The target was the beta subunit of R-phycoerythrin (cpeB) from Prochlorococcus marinus subsp. pastoris: MTVSKSNQILSNDRDLENISNKNIEDIKEFINTANSRLDAIDSITNNSHAIAADAVTAMICENQDSVNTKISLDTTNKMSVCLRDGEIILRIVSYLLISDDESVLSKNCLKDLKNTYLALGVPLKNAIRVFELMRDATISDLKSTVNSMKGEKEFLSDLISNTEFQFERIINLLR

The starting binder was a 119-residue nanobody, numbered here sequentially rather than by an antibody scheme: QLQLVESGGGLVQPGGSLRLSCEASGFTFSSYTMGWYRQAPGKQRELVAFISTGGLTNYADSVKGRFTISRDNAKNTVYLQMNSLRPEDTAIYYCATYTWEGYTLFDYWGKGTPVTVSS

Predicted complex (target, then binder):
């Protein structure tokens, strides 16, 4: 063993140790950013009933005749379907925001949504409007959650864009 | 139980202004779309304005440009700023919300605050 070979080995060990330490810190920052992103997305799931319910309520209020505030049982029964489906859709969107695995958005899960609404007498225009309002409320929830966080927030822009994309795909199933 | 209490009504001359307030008690005010409704004597109750949790606002055509709805979630309060008031704005003004409890829709209404616009 010569000093030259020991110095080369020690240099390589130090370079590997420095690379390993840098990789560990990069992994820690990635995990911290991923946890913050997951917490923001988890808020959508935790608020899914409230988001969907308020979207249905806002759509109903938009469609009230200025001189008739009565909401029929038939309307509420039909729109409760949109509420339940809205909760499911928010869970699907939350999963898609966490993962690139689009297999959960299988055609079988949502493929018959339009035909189901036609059969139940749910007006497609109203359902589309509910899902548009859910998209907007979801984005508002994401902004509120992320703005309350410390640290880097650059993921918010991508999260919003992805949310808009996923909702647009779902809304197009009703068009 | 959700309760809604309106205030700020009164007598005002045409062209005047009033600000209505509706204080909600109960939980999760920030989770409810809030609306202002009015009922003139001998007429059906009508929507004036609503504001969603995300800040979406909508107005009856008769009040657009004159009335502004807003909310302060920290105070559990929704407001209706009424400007350029006209005699036809005379009504009892109600704060209201429609709330889903599970998959059943309920409506909650305040007692109303009267507004009279006359010379």
């Amino acid at each position: 063993m010569t000093v030259s070979k020991s110095n080369q080995i020690l240099s390589n060990d130090r370079d590997l140790e420095n690379i390993s330490n840098k990789n560990i810190e990069d992994i820690k920052e990635f995990i911290n950013t991923a946890n913050s992103r997951l917490d923001a997305i988890d808020s959508i799931t935790n608020n899914s009933h409230a988001i969907a319910a308020d979207a249905v309520t806002a759509m109903i209020c938009e469609n009230q005749d200025s001189v008739n505030t009565k909401i029929s049982l038939d309307t509420t029964n039909k729109m409760s379907v949109c509420l339940r489906d809205g909760e499911i859709i928010l869970r699907i969107v939350s999963y898609l925001l966490i993962s690139d695995d689009e297999s959960v958005l299988s055609k079988n899960c949502l493929k018959d949504l339009k035909n189901t609404y036609l059969a139940l007498g749910v007006p497609l225009k109203n359902a589309i409007r509910v899902f548009e309002l859910m998209r907007d409320a979801t984005i508002s929830d994401l902004k509120s959650t992320v703005n309350s966080m410390k640290g880097e927030k650059e993921f918010l822009s991508d999260l919003i864009s992805n949310t808009e994309f996923q909702f647009e795909r779902i809304i197009n199933l009703l068009r | 139980q959700l309760q809604l209490v309106e205030s700020g009504g009164g007598l005002v001359q045409p062209g005047g202004s009033l600000r209505l307030s509706c204080e909600a008690s109960g939980f999760t005010f920030s989770s409810y779309t809030m609306g202002w409704y009015r009922q003139a004597p001998g007429k059906q109750r009508e929507l004036v304005a609503f504001i969603s949790t995300g800040g979406l606002t909508n107005y009856a055509d008769s009040v657009k440009g004159r009335f502004t709805i807003s909310r302060d979630n920290a105070k559990n309060t929704v407001y209706l700023q009424m400007n350029s008031l006209r005699p036809e704005d005379t009504a009892i003004y109600y704060c209201a919300t429609y709330t889903w409890e599970g998959y059943t829709l309920f409506d909650y209404w305040g007692k109303g605050t009267p507004v009279t616009v006359s010379s």

The site was mostly helical, with a loop that included target Q64, T69 and I71. From the binder's CDR3, W100 lay among target A53, V56, T76, M79, S80 and L83, Y103 hydrogen-bonded to target E87, and Y98 reached the loop, as did framework Y37. Binder T33 in CDR1 and T53 in CDR2 hydrogen-bonded to target D54. All structures and outcomes described here were computed predictions, untested by experiment.

The mutant F50→W/G54→R ranked better than the starting design and became the current lead. Both positions lay in CDR2. Binder F50 had rested against target A58, C61 and E62. The larger tryptophan still covered A58 and C61, reached target L133, and hydrogen-bonded to E62, which a phenyl ring has no donor to do. Binder G54 had only grazed target S140, whereas arginine lay along target I51 and A137 and formed salt bridges with target D54 and D141. Both mutations suited an acidic surface, but their contributions could not be separated.

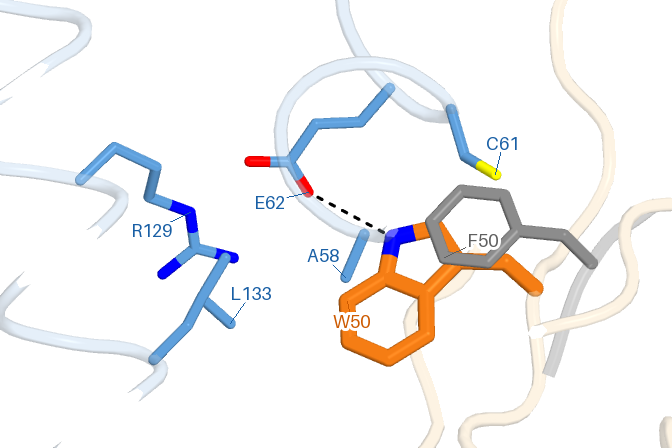
Binder F50→W is shown near target A58, C61, E62 and L133, with the old side chain gray, the new one orange and target residues blue. These views use one predicted model apiece and draw its polar contacts as dashes; some don't hold up in repeat predictions, and the text doesn't count them.

W50→F/R54→G/L56→Y scored slightly below the current lead and was set aside. The reversions removed the tryptophan's hydrogen bond and the arginine's salt bridges. Binder L56, also in CDR2, had touched target D136 and A137, while tyrosine instead met target L133 and hydrogen-bonded to target E62 and R129. These new bonds may have offset part of the loss.

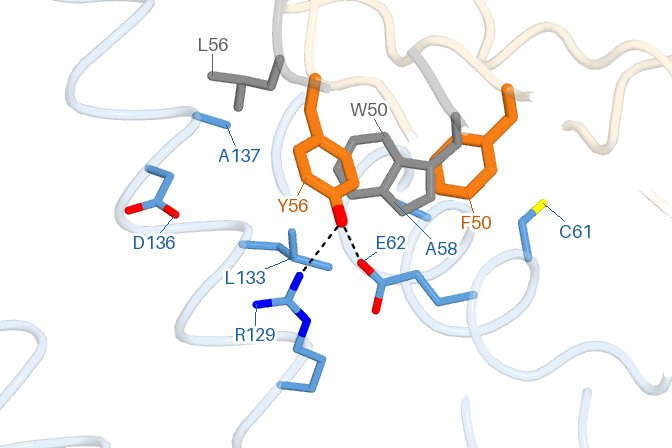
Binder W50→F/L56→Y is shown with target E62, R129, L133, D136 and A137.

The single mutation W50→M ranked worse, so tryptophan stayed. Methionine preserved the contacts with target A58 and C61 but lost those with E62 and L133, and binder Y37 shifted from target C61 toward the loop. In this version of the interface, a flexible side chain without a donor may have replaced the indole poorly, although the shift of Y37 could also have contributed.

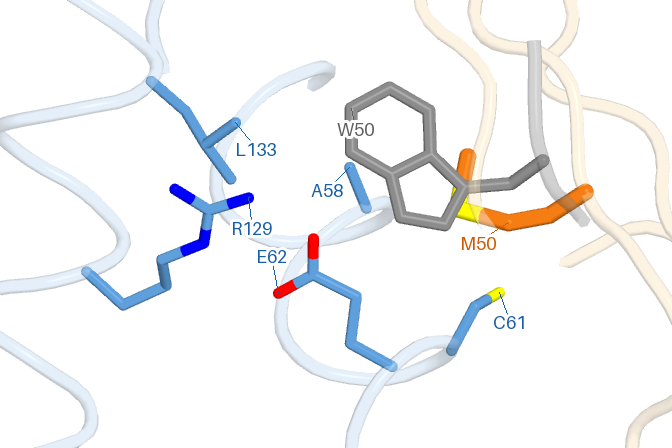
Binder W50→M is shown beside target A58, C61, E62 and L133.

With S52→T/D107→E, the design ranked about level with the current lead, which was retained. In CDR2, threonine's added methyl group turned a marginal approach to target D54 into a packing contact. In CDR3, the longer glutamate gave up aspartate's salt bridge to target K70 and hydrogen-bonded to target Q64 and the backbone of I71. The result was consistent with an even exchange of interactions.

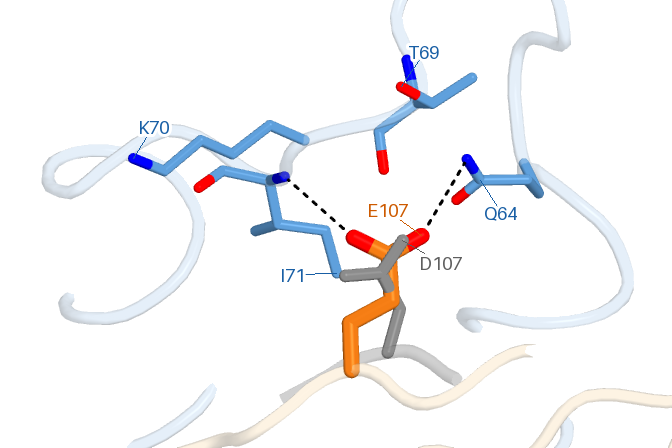
Binder D107→E is shown with target Q64, T69, K70 and I71.

G35→A left the ranking essentially unchanged and was not adopted. This CDR1 glycine had made no lasting contact, and alanine only brushed target C61. Binder L47 gained contact with that cysteine while binder Y37 ceased to pack against it. There appeared to be room for a methyl group, but little to gain from it alone.

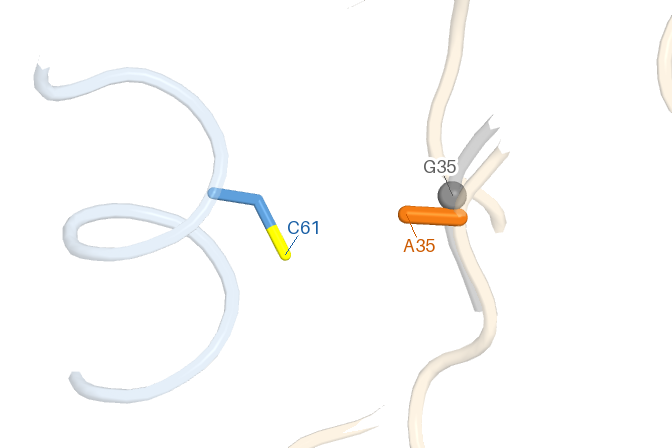
Binder G35→A is shown next to target C61.

W50→F/L56→Y/Y108→S scored about the same as the current lead and did not replace it. Phenylalanine lost the hydrogen bond to target E62 and the contact with target L133, but binder Y56 supplied both and also bonded to target R129. Neither residue at binder position 108 engaged the target. This patch could apparently be served from either position 50 or position 56 of the binder.

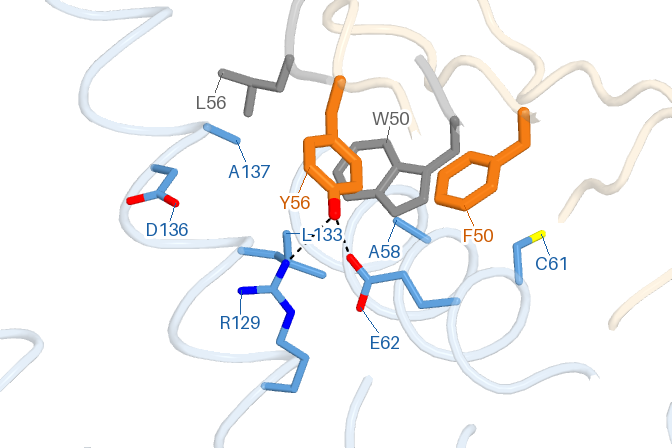
Binder W50→F/L56→Y is shown around target A58, C61, E62, R129 and L133.

D107→E/Y108→H ranked better, and both CDR3 mutations were carried forward. Glutamate again traded the salt bridge with target K70 for a hydrogen bond to the backbone of target I71. Histidine, like the tyrosine before it, had no persistent partner on the target. Elsewhere, the backbone of binder Y98 gained a hydrogen bond to target T57, and binder W100 gained one to the backbone of target A53. The pair may therefore have helped by adjusting how CDR3 sat, although neither mutation was tested alone.

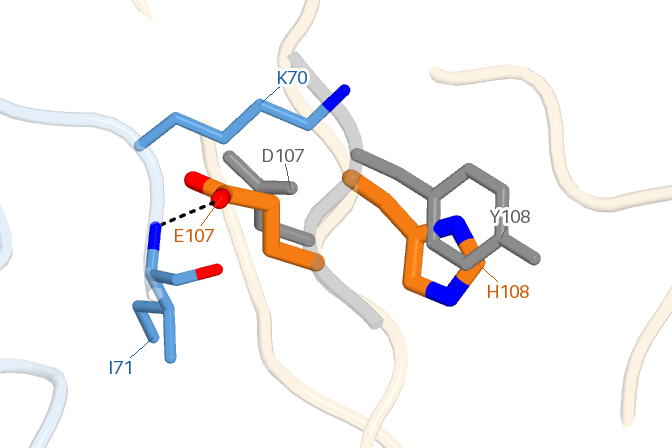
Binder D107→E/Y108→H is shown with target K70 and I71.

F27→S/G35→A/S52→T ranked on a par with the new lead and was not kept. Binder position 27 in CDR1 made no stable contact before or after. Binder A35 settled against target C61 and binder T52 against target D54, while binder Y37 lost its packing with target C61 and V67. The added methyl groups seemed to redistribute contacts without a net benefit.

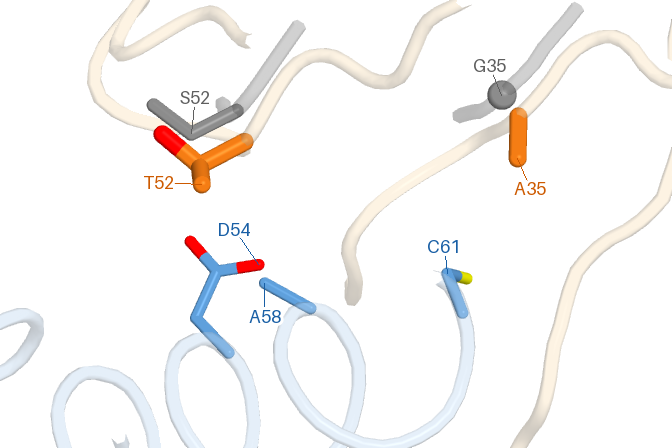
Binder G35→A/S52→T is shown near target D54, A58 and C61.

For S52→V/E101→K, the ranking was again about the same, and the current lead stood. Valine, branched like threonine, pressed against target D54 where serine had scarcely reached it. Binder T33 meanwhile exchanged its hydrogen bonding to D54 for a bond to target T57. The charge reversal at binder position 101 in CDR3 was probably tolerated because neither side chain held a contact with the target.

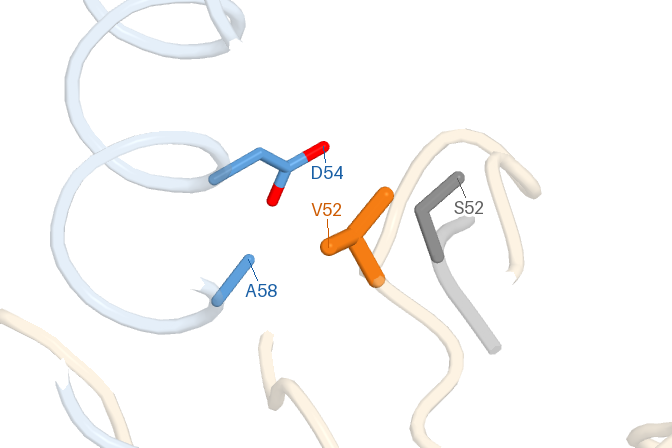
Binder S52→V is shown beside target D54 and A58.

G102→Q scored below the current lead and was discarded. Both residues at this CDR3 position merely skimmed target H49 and L83, so their own contacts did not explain the drop. However, the hydrogen bonds from the backbone of binder Y98 to target T57 and from binder W100 to the backbone of target A53 disappeared. Glycine permits backbone angles that other residues disfavor, and the loop may have relied on that freedom.

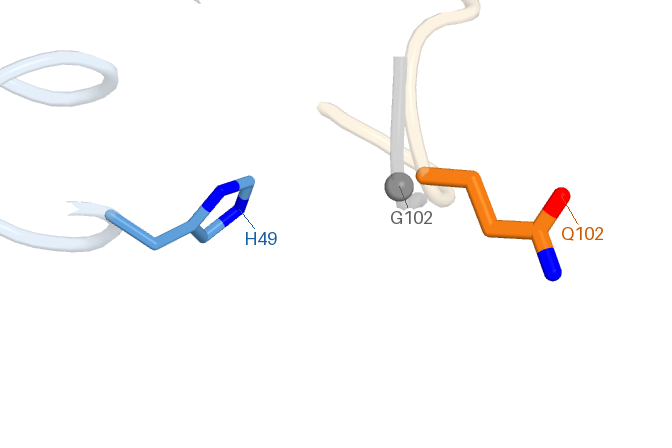
Binder G102→Q is shown near target H49.

The mutant G35→A/S52→V/T104→E ranked slightly worse and was also dropped. Binder A35 and V52 made their familiar contacts with target C61 and D54, while binder T33 lost its backbone hydrogen bond to D54. Position 104 in CDR3 had no regular target contact as threonine or glutamate. The contacts offered no clear cause for the small decline.

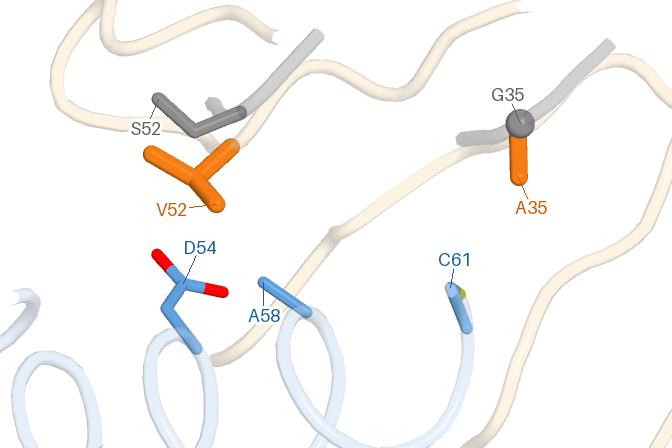
Binder G35→A/S52→V is shown with target D54, A58 and C61.

G35→A/S52→V/T97→A scored above the current lead and took its place. Valine again rested against target D54, and binder A35 lightly touched target C61. In CDR3, T97 had grazed target T57, whereas alanine made no lasting contact. Binder T33 lost its hydrogen bonds to D54 and leaned against T57, the backbone of binder T53 bonded to D54, and binder L47 reached C61. A smaller residue at position 97 may have let the surfaces settle differently. Because this mutant also lacked the preceding one's T104→E, the comparison did not isolate T97→A.

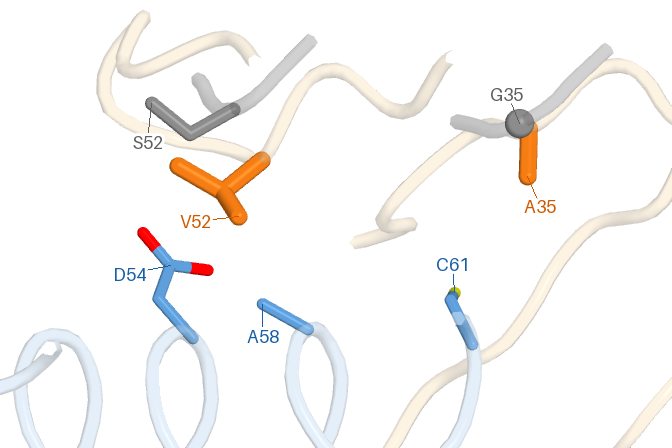
Binder G35→A/S52→V is shown facing target D54, A58 and C61.

R54→N ranked about equal to the current lead, which kept its arginine. By now binder R54 lay against target N47 and A50 and formed a salt bridge with target D141. Asparagine lost these contacts but hydrogen-bonded to the backbone of target A137, and its own backbone preserved the bond to target D54. The positive charge thus appeared dispensable in this background.

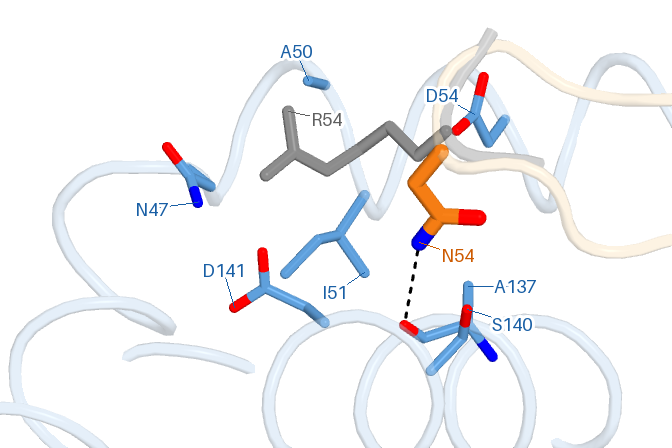
Binder R54→N is shown among target N47, A50, D54, A137 and D141.

W50→L made no appreciable difference to the ranking and was not taken up. Leucine retained contact with target A58 but gave up C61, E62 and L133. In the framework, binder Y37 gained a hydrogen bond to target Q64, and binder Q39 and Q44 met target V67, possibly compensating. Methionine had fared worse in an earlier lead, and the contacts did not reveal whether the side chain or its changed surroundings accounted for the difference.

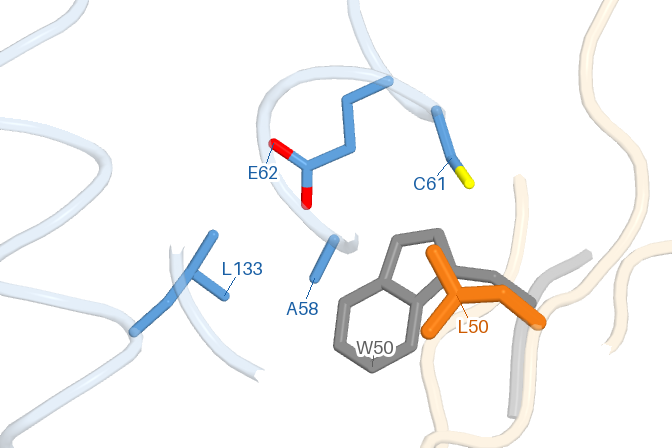
Binder W50→L is shown with target A58, C61, E62 and L133.

F27→S/R54→G/T104→E scored about level with the current lead and left it in place. Binder positions 27 and 104 remained without stable target contacts. Glycine at binder position 54 lost all of arginine's side-chain interactions yet kept the backbone hydrogen bond to target D54. Together with the asparagine mutant, this suggested that the side chain contributed little at this stage, despite its salt bridge.

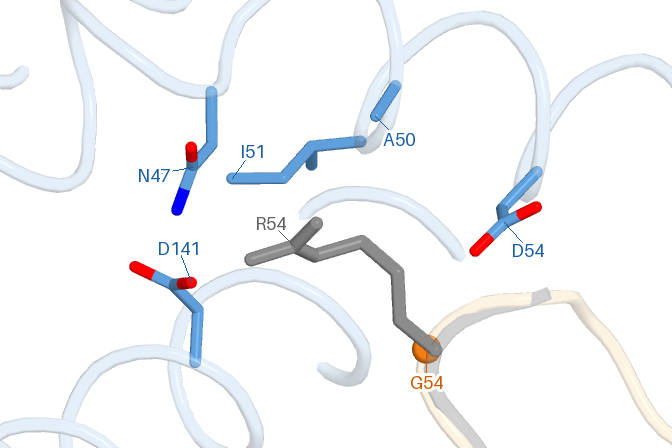
Binder R54→G is shown near target N47, A50, D54 and D141.

The best design overall carried G35→A/F50→W/S52→V/G54→R/T97→A/D107→E/Y108→H. It ranked far better than the start, and its interface was predicted with confidence.

Its sequence was: QLQLVESGGGLVQPGGSLRLSCEASGFTFSSYTMAWYRQAPGKQRELVAWIVTRGLTNYADSVKGRFTISRDNAKNTVYLQMNSLRPEDTAIYYCAAYTWEGYTLFEHWGKGTPVTVSS

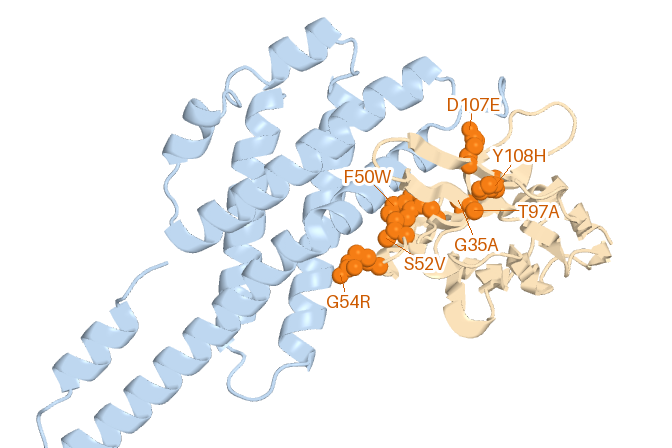
The whole final complex is shown with the target pale blue, the binder pale orange and the side chains that differ from the start as orange spheres.

Against this target, the predictions favored a binder built around an aromatic CDR3. Binder W100 occupied the largely nonpolar patch around target V56, M79 and L83, Y103 bonded to target E87, and Y98 lay against target T57, C61 and I71. These aromatics were never mutated, so their importance was inferred from contacts alone. Binder Y37, E107 and W109 held the target loop, with E107 favored in combination with H108.

In CDR2, the predictions favored a hydrophobic side chain at position 50 over target A58, with a hydrogen-bond donor nearby for target E62. Tryptophan provided both, although phenylalanine accompanied by Y56, or leucine in the final background, did about as well. Target D54 was met by binder V52, T53 and the backbone of position 54, where the side chain could vary. Alanines at binder positions 35 and 97 were favored as a set with V52. The changes to avoid were methionine at binder position 50 and glutamine in place of binder G102, each of which lowered the predicted ranking on its own.